Scientist: The target is 7,8-dihydroneopterin aldolase from Chloroflexota: MYYNIVKKNKVDTIIIEEIELFCIVGVNQWERETPQRILVDLLLETDLSSSIKTDKIANTVNYRDIVKKVSRLVKNSNYKLIESLAGKLADECLGEPLVTGVTVTLKKPGAVRFSKSVGVKIHREK

The starting antibody Fv, numbered sequentially along each chain, is: VH: QVQLVQSGAEVKKPGSSVKVSCKVSGGNFKRYASNWVRQAPGQGLEWMGRIVLFDGTTNYAQKFQGRVTITADESTSTAYMELSSLRSEDTAVYYCAREHLQEDDVIWGQGTMVTVSS VL: DIQMTQSPSSLSASVGDRVTITCQASQDSIPFYNWYQHKPGKAPNLLISDLADDITGVPSRFSGSGSGTHFTFTISSLQPEDIATYYCQHVGFSYTFTFGQGTKLEIK

Predicted starting complex, target first:
């Protein structure tokens, strides 16, 4: 019974943390006019077994391309809801052939790094 | 249209400080970062530092860390770069450059000549 | 801070030539790269942004490519008005920027 619940095998992941970007996001009038600092974490589910065996870049996820695509998407965005932006980031990551799943964490930090922040964490699979 | 107007040329003695201003006319001050770049005679462009005008966050090139201070005054739409402990090697044209945080929009000031001589 | 090395430091070419300038970063990171044109007596002018498709008002003969630590700027057909010094610029995650030392382009 427990093995059926854990049937999905452990999945290798690529970790990209704290991509710091600026975009228009939020519903308040001031948020529509002023870019806000946001932090994006990406956990990319993929099978790394081939790249581990061959040591070839062609056999793994090009995380540099993903970071550039995500950065362009955020830079050109003006969503009202942070979960809408997070969903689009997930779609972008899943567009990569070797990515089978993604967890996107997107936060709006407050005025200072140690203050309360608001964020979403979503998970999507192909 | 947005324009950047810098303070006038300055002649300084070694060991002193200089503070160059960069006033932004037009546009929304908070959508931008103010960058400072210098060019010594016969040399290339050299980035010194940056301030994000929305929250005052600064980043400095390691070469200038401890000697450069970049600030901004939202009420006057003016950014400032102060360089201390001046040496003859600091003789250069100093540019402010306004970087849009989202768009590919970089606008440069006219430059400020700073001459350091005894 | 990252170091950026441009090659060549200067070059001469004829109108209509294809011109190629390279830039190499001192370490491999996840950075973005820009290319600037600087003409005497004028402010530097952004030609290529790594995060944008095209910049309004920049002629299509200018292009940039590359990945990792190796980046290339190309003028497909050199024009007389392209006399300038060209700079690559590294844009780092630490919000630090670094210019290459520049490439002076002259017309034969």
């Amino acid at each position: 019974m427990y093995y059926n619940i854990v049937k999905k095998n452990k999945v290798d992941t690529i970790i990209i943390e704290e991509i710091e970007l600026f975009c228009i996001v939020g519903v308040n009038q001031w948020e529509r006019e002023t870019p806000q600092r946001i932090l994006v974490d990406l956990l990319l589910e993929t099978d790394l077994s081939s790249s581990i065996k061959t040591d070839k870049i062609a056999n793994t996820v090009n995380y540099r391309d993903i970071v550039k695509k995500v950065s362009r998407l955020v830079k050109n965005s003006n969503y009202k809801l942070i979960e809408s932006l997070a969903g689009k980031l997930a779609d972008e990551c899943l567009g990569e052939p070797l990515v089978t799943g993604v967890t996107v964490t997107l936060k709006k930090p407050g005025a200072v790094r140690f203050s309360k922040s608001v964020g979403v964490k979503i998970h999507r699979e192909k | 249209q947005v324009q950047l107007v810098q303070s006038g040329a300055e002649v300084k003695k070694p060991g002193s400080s200089v503070k160059v201003s960069c006033k932004v006319s037009g546009g929304n001050f908070k959508r931008y970062a103010s960058n400072w770049v210098r060019q010594a005679p016969g040399q290339g462009l050299e980035w010194m530092g940056r301030i994000v005008l929305f929250d005052g966050t600064t980043n400095y090139a390691q070469k200038f860390q401890g000697r450069v201070t970049i600030t901004a005054d939202e009420s006057t739409s003016t950014a400032y770069m102060e360089l201390s402990s001046l040496r003859s090697e600091d003789t250069a044209v100093y540019y402010c450059a306004r970087e849009h945080l989202q768009e590919d929009d970089v606008i440069w000031g006219q430059g400020t000549m700073v001459t350091v001589s005894s | 801070d990252i170091q950026m090395t441009q090659s060549p430091s200067s070059l001469s070419a004829s109108v209509g030539d294809r011109v190629t300038i390279t830039c190499q970063a001192s370490q491999d990171s996840i950075p973005f790269y820009n290319w600037y044109q600087h003409k005497p007596g004028k402010a530097p002018n952004l030609l290529i942004s790594d995060l944008a498709d095209d910049i309004t008002g920049v002629p299509s003969r200018f292009s940039g490519s590359g990945s990792g630590t190796h980046f290339t700027f190309t003028i497909s057909s050199l024009q007389p008005e392209d006399i300038a010094t060209y700079y690559c610029q590294h844009v780092g995650f630490s919000y630090t920027f670094t210019f290459g030392q520049g490439t002076k382009l002259e017309i034969k």

Colleague: All structures and binding outcomes here are computed rather than measured.

Scientist: Heavy Arg31 contacts target Pro35 and the Glu33 backbone, heavy Leu101 rests on target Phe22, and light Asp53 grazes target Arg72. True or false: heavy Arg31Asn + heavy Leu101Ala + light Asp53Tyr changes binding very little.

Colleague: True, as predicted, so the starting design remains the parent. Heavy Asn31 only brushes the target and Ala101 loses steady contact, while light Tyr53 lies against target Arg72. The pose shifts, and a new salt bridge from heavy Arg50 to target Glu20 may help offset the losses.

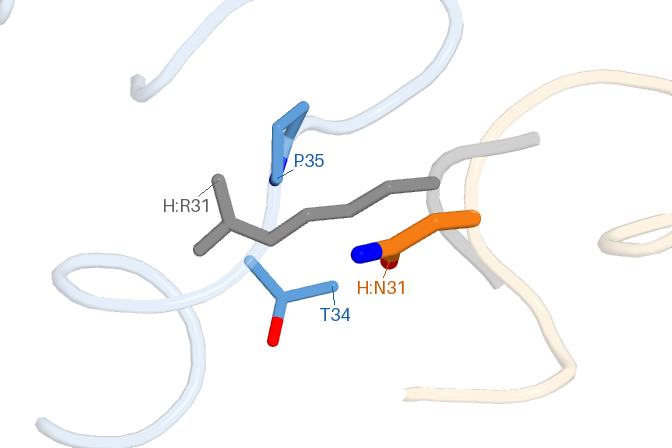
Heavy Arg31Asn near target Thr34 and Pro35, with the parent overlaid on the new pose (old side chain gray, new orange, target blue). These views use one predicted model apiece and draw its polar contacts as dashes; the text counts only contacts that most of the models share.

Scientist: Heavy Val52 touches target Phe22, and light Asp50 pairs with target Lys68 and hydrogen-bonds to Arg72. Is heavy Val52Leu + light Asp50Glu worth it?

Colleague: Not for binding; no change is expected, and the parent stays. Heavy Leu52 still meets target Phe22, while light Glu50 pairs with target Arg64 instead. Similar chemistry apparently does a similar job.

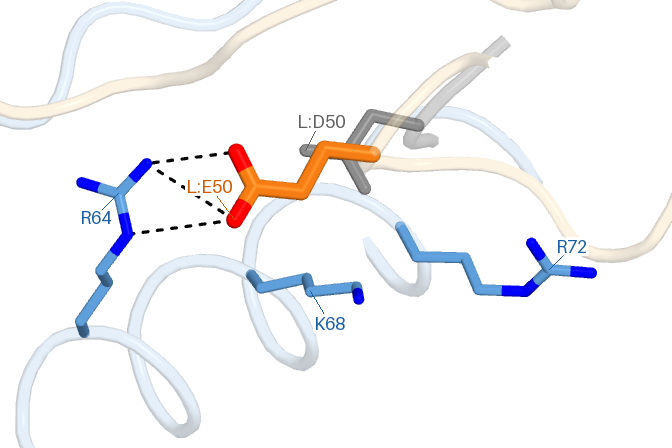
Light Asp50Glu with target Arg64, Lys68 and Arg72.

Scientist: Heavy Asn28 grazes target Glu33, heavy Leu101 meets target Phe22, and light Asp53 skims target Arg72. True or false: heavy Asn28Thr + heavy Leu101Ser + light Asp53Asn would boost affinity.

Colleague: False; predicted affinity drops sharply, so the parent stays. No reliable complex emerges to explain why. Polar serine may suit target Phe22 poorly, but no single replacement can be blamed.

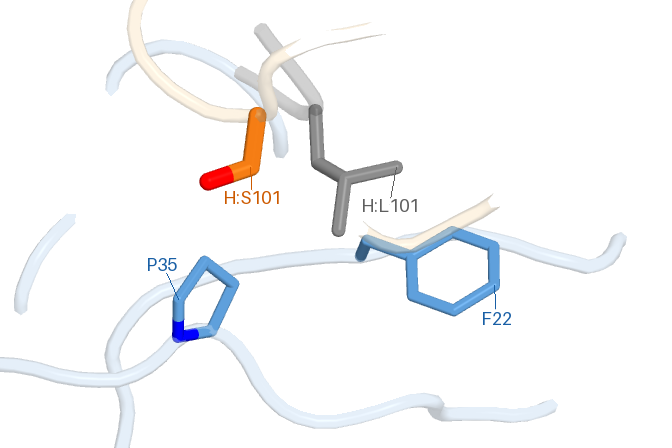
Heavy Leu101Ser with target Phe22 and Pro35.

Scientist: Heavy Lys30 brushes target Thr34 and Pro35, and light Phe93 rests on target Val67. Could heavy Lys30Arg + light Phe93Tyr give a tighter hold?

Colleague: Yes, a tighter hold is predicted, and this becomes the parent. Heavy Arg30 settles against target Thr34, and heavy Phe54 gains target Phe22 and Pro35, though light Tyr93 barely reaches target Val67. Closer packing around the target loop may explain it, but the replacements aren't separated.

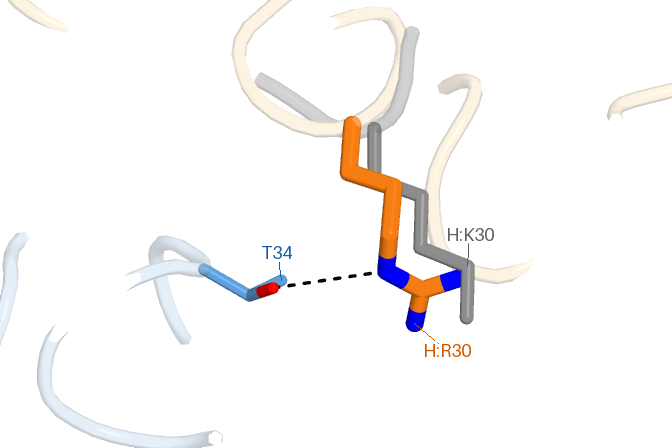
Heavy Lys30Arg with target Thr34.

Scientist: Heavy Asn28 skims target Glu33, while heavy Arg31 hydrogen-bonds to that residue's backbone and touches target Pro35. Estimate whether heavy Asn28Arg + Arg31Ile improves, impairs or maintains binding.

Colleague: It likely impairs it, by the prediction, and the parent stays. Heavy Arg28 finds no steady partner, and heavy Ile31 keeps target Pro35 but loses the hydrogen bond. Heavy Arg30 and Phe54 also lose contacts, suggesting a looser fit along this loop.

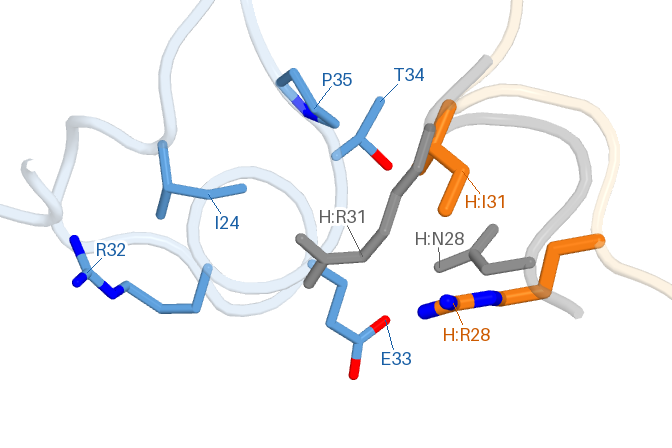
Heavy Asn28Arg + Arg31Ile with target Ile24 and Arg32 through Pro35.

Scientist: Heavy Phe54 nestles against target Phe22, Thr34, Pro35 and Gln36. True or false: heavy Phe54Trp changes binding very little.

Colleague: False; modelled binding deteriorates, so phenylalanine stays. Tryptophan reaches target Trp30 and hydrogen-bonds to the Pro35 backbone, but leaves Phe22. Heavy Asp55 and Thr57 lose their polar links to target Arg37, so the larger ring seems to displace its neighbours.

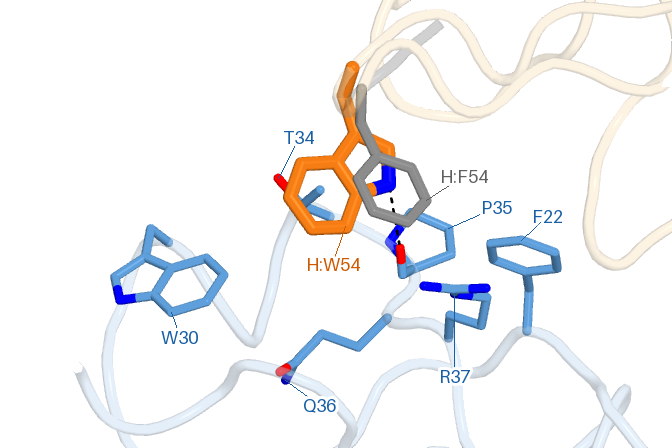
Heavy Phe54Trp with target Phe22, Trp30 and Thr34 through Arg37.

Scientist: Light Phe32 lies on target Val67 and Lys68. Light Leu51 touches target Lys68 and bonds through its backbone to target Arg72. Is light Phe32Leu + Leu51Ile worth it?

Colleague: Probably not; binding is predicted to fall steeply, and the parent stays. The binder can't be placed with confidence. Losing the ring or moving the side-chain branch might spoil the fit against the target helix, but that is conjecture.

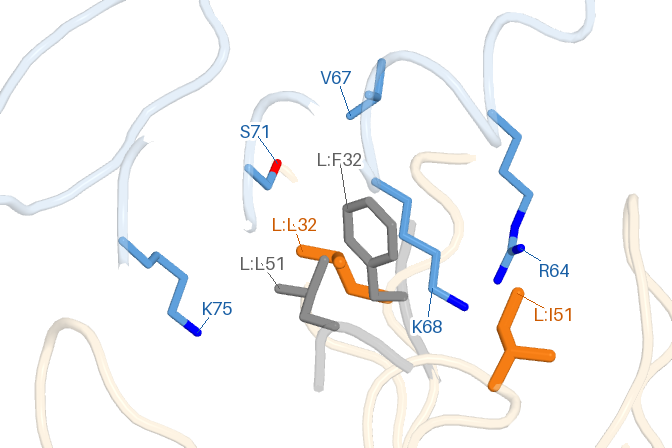
Light Phe32Leu + Leu51Ile overlaid on the parent's pose, with target Arg64, Val67, Lys68, Ser71 and Lys75.

Scientist: Heavy Arg30 leans on target Thr34. True or false: heavy Arg30Leu would boost affinity.

Colleague: False; computed affinity goes down, so arginine stays. Leucine only grazes target Thr34 and Pro35, and light-chain contacts with target Arg64 and Arg72 change. This position may prefer a polar side chain.

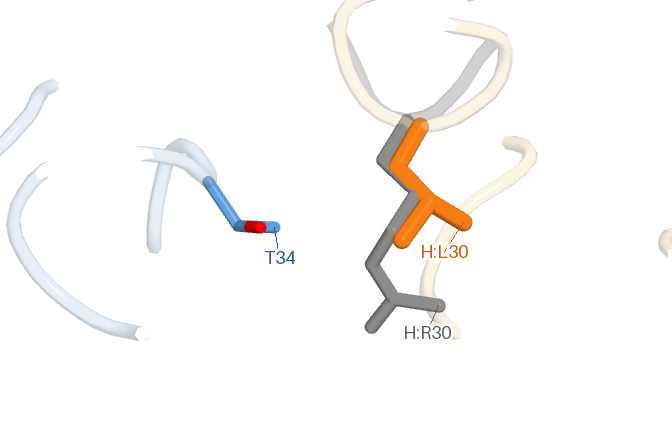
Heavy Arg30Leu with target Thr34.

Scientist: Heavy Thr57 sits against target Arg37 and hydrogen-bonds to it. Could heavy Thr57Val tighten the hold?

Colleague: Yes, the modelled hold is tighter, and valine is carried forward. It has threonine's shape with a methyl replacing the hydroxyl, so the packing survives without the hydrogen bond. Perhaps that bond never repaid the cost of stripping water from the hydroxyl.

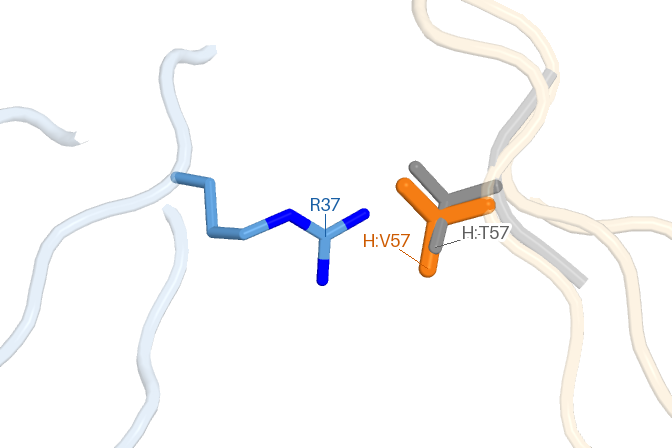
Heavy Thr57Val with target Arg37.

Scientist: Heavy Gln102 touches target Cys23 and bonds to the Lys75 backbone, while light Ser94 grazes target Glu20. Does heavy Gln102Leu + light Ser94Arg improve, impair or maintain binding?

Colleague: An improvement is predicted, making this the parent. Heavy Leu102 trades the hydrogen bond for contact with target Phe22, Cys23, Ile24 and Pro35, a nonpolar patch suited to leucine. Light Arg94 forms a salt bridge with target Glu20. Either or both could be responsible.

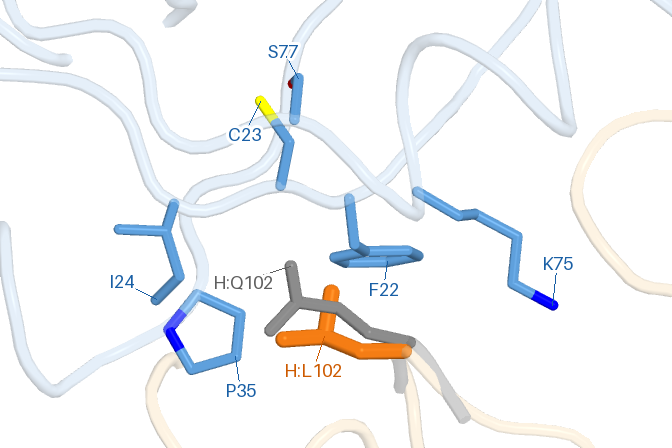
Heavy Gln102Leu with target Phe22, Cys23, Ile24, Pro35 and Lys75.

Scientist: Heavy Arg31 still contacts target Glu33 and Pro35, and heavy Glu103 skims target Lys75. True or false: heavy Arg31Tyr + Glu103Phe changes binding very little.

Colleague: True; predicted binding is level, and the parent stays. Heavy Tyr31 keeps the backbone hydrogen bond and covers target Ile24, Glu33 and Pro35, while heavy Phe103 has no steady partner. A gain and a loss might be cancelling.

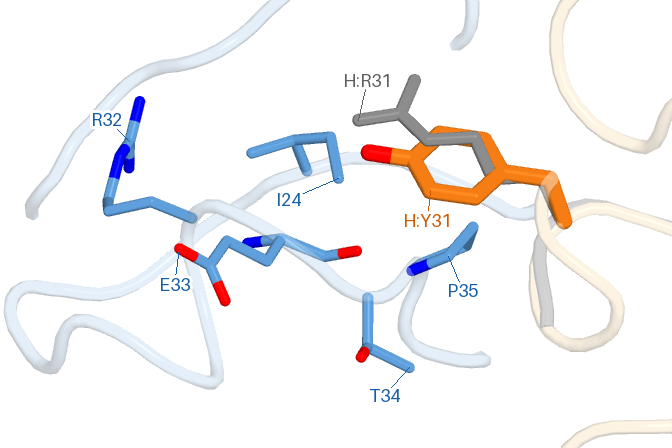
Heavy Arg31Tyr with target Ile24 and Arg32 through Pro35.

Scientist: Heavy Arg30 rests on target Thr34 in this parent. Is heavy Arg30Asn worth it?

Colleague: Not for binding; little change is expected, so arginine stays. Asparagine merely brushes target Thr34 and Pro35, like leucine in the earlier parent, yet carries no penalty. Polarity may matter more here than close contact.

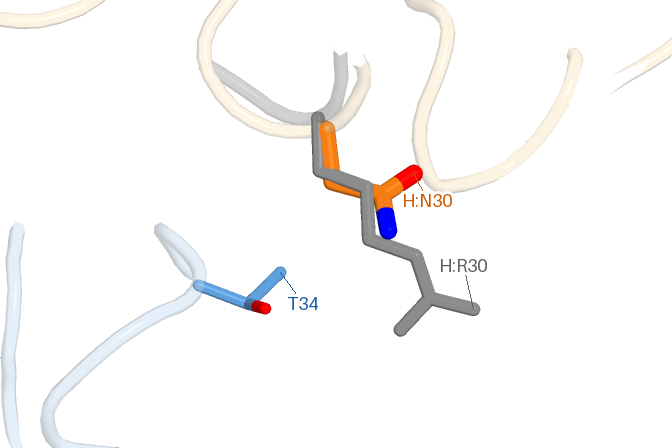
Heavy Arg30Asn with target Thr34.

Scientist: Heavy Arg31 meets target Glu33 and Pro35, whereas heavy Ser34 and light Thr96 make no steady target contact. True or false: heavy Arg31Tyr + heavy Ser34Ala + light Thr96Ile would boost affinity.

Colleague: True, predicted affinity goes up, and all three are carried forward. Heavy Tyr31 covers target Ile24, Glu33 and Pro35 without the hydrogen bond, and light Arg94 loses its salt bridge. Heavy Ala34 and light Ile96 remain out of contact but might adjust the binding loops. The ring may help, though its earlier neutral showing cautions against crediting it alone.

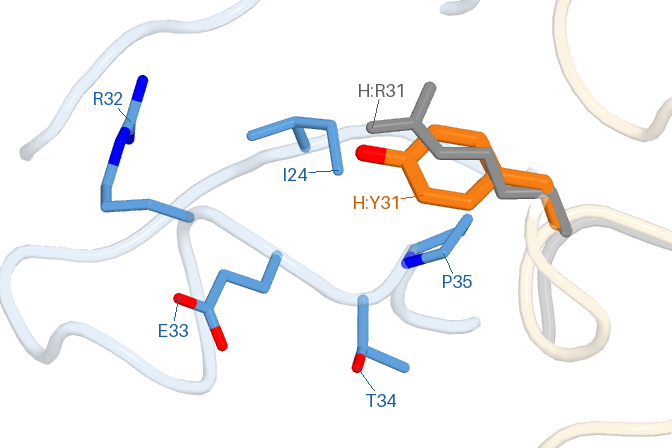
Heavy Arg31Tyr beside target Ile24 and Arg32 through Pro35.

Scientist: Light Tyr93 now hydrogen-bonds to target Glu18. Could light Tyr93Phe give a tighter hold?

Colleague: No, the computed hold stays similar, and tyrosine remains. Without the hydroxyl, the ring only skims target Glu18, so that bond seems to contribute little.

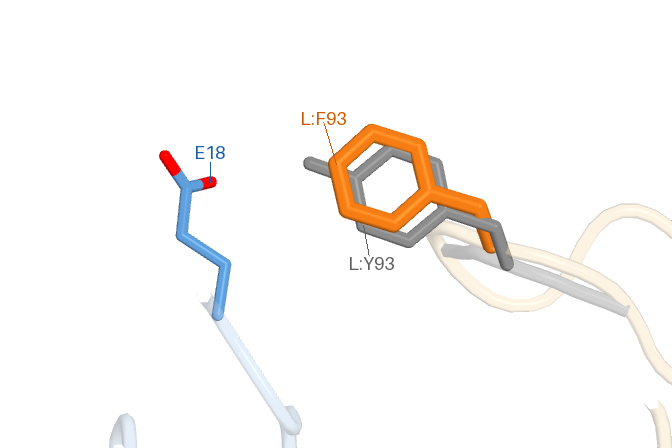
Light Tyr93Phe with target Glu18.

Scientist: Light Ala52 grazes target Arg72, and light Tyr93 bonds to target Glu18. What is your estimate for light Ala52Pro + Tyr93Ala?

Colleague: It is expected to maintain binding, and the parent stays. Neither new residue has steady target contact, suggesting that even the ring is dispensable. Light Leu51 loses its hydrogen bond to target Arg72, while heavy Arg30 gains one to target Thr34, possibly compensating.

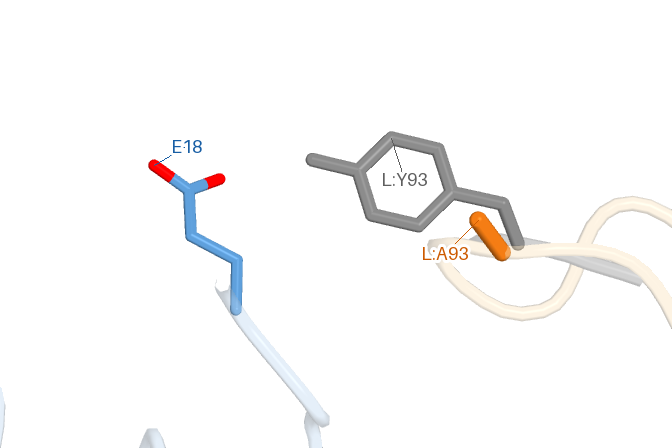
Light Tyr93Ala with target Glu18.

Scientist: Light Ser29 has no steady target partner, and light Pro31 brushes target Arg64. True or false: light Ser29Thr + Pro31Gly changes binding very little.

Colleague: True, according to the prediction, so the parent stays. Light Thr29 remains unengaged and light Gly31 still only brushes target Arg64, as might be expected at the interface's edge.

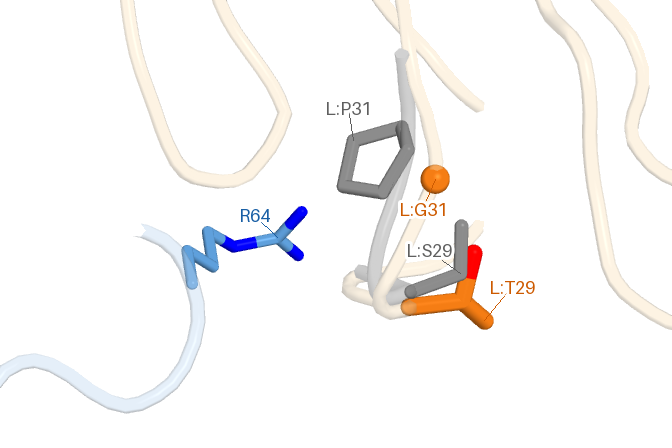
Light Ser29Thr + Pro31Gly with target Arg64.

Scientist: Which design comes out best overall?

Colleague: The one with heavy Lys30Arg + Arg31Tyr + Ser34Ala + Thr57Val + Gln102Leu and light Phe93Tyr + Ser94Arg + Thr96Ile. Its interface is confidently modelled, and it is predicted to bind far better than the start.

Its sequence is: VH: QVQLVQSGAEVKKPGSSVKVSCKVSGGNFRYYAANWVRQAPGQGLEWMGRIVLFDGVTNYAQKFQGRVTITADESTSTAYMELSSLRSEDTAVYYCAREHLLEDDVIWGQGTMVTVSS VL: DIQMTQSPSSLSASVGDRVTITCQASQDSIPFYNWYQHKPGKAPNLLISDLADDITGVPSRFSGSGSGTHFTFTISSLQPEDIATYYCQHVGYRYIFTFGQGTKLEIK

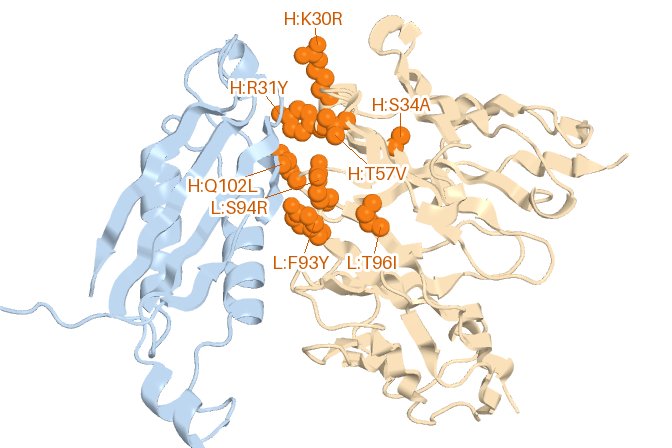
The final complex, with the target pale blue, the binder pale orange and side chains that differ from the start as orange spheres.

Scientist: What does this target want from a binder?

Colleague: The predictions favor nonpolar and aromatic cover over target Phe22, Ile24 and Pro35, supplied by heavy Tyr31, Val52, Phe54, Leu101 and Leu102, with light Tyr95. At target Arg37 they favor an acid, heavy Asp55, beside a small nonpolar residue, heavy Val57. On the target helix, light Ile30, Phe32 and Leu51 provide hydrophobic packing, while light Asp50 and Asp53 pair with target Lys68 and Arg72. Heavy position 30 appears best kept polar, whereas light positions 29, 31 and 93 are tolerant.

They disfavor tryptophan at heavy 54, leucine at heavy 30, and heavy Asn28Arg + Arg31Ile. Above all, they argue against light Phe32Leu + Leu51Ile and against heavy Asn28Thr + heavy Leu101Ser + light Asp53Asn, although the harmful member of each combination is unresolved.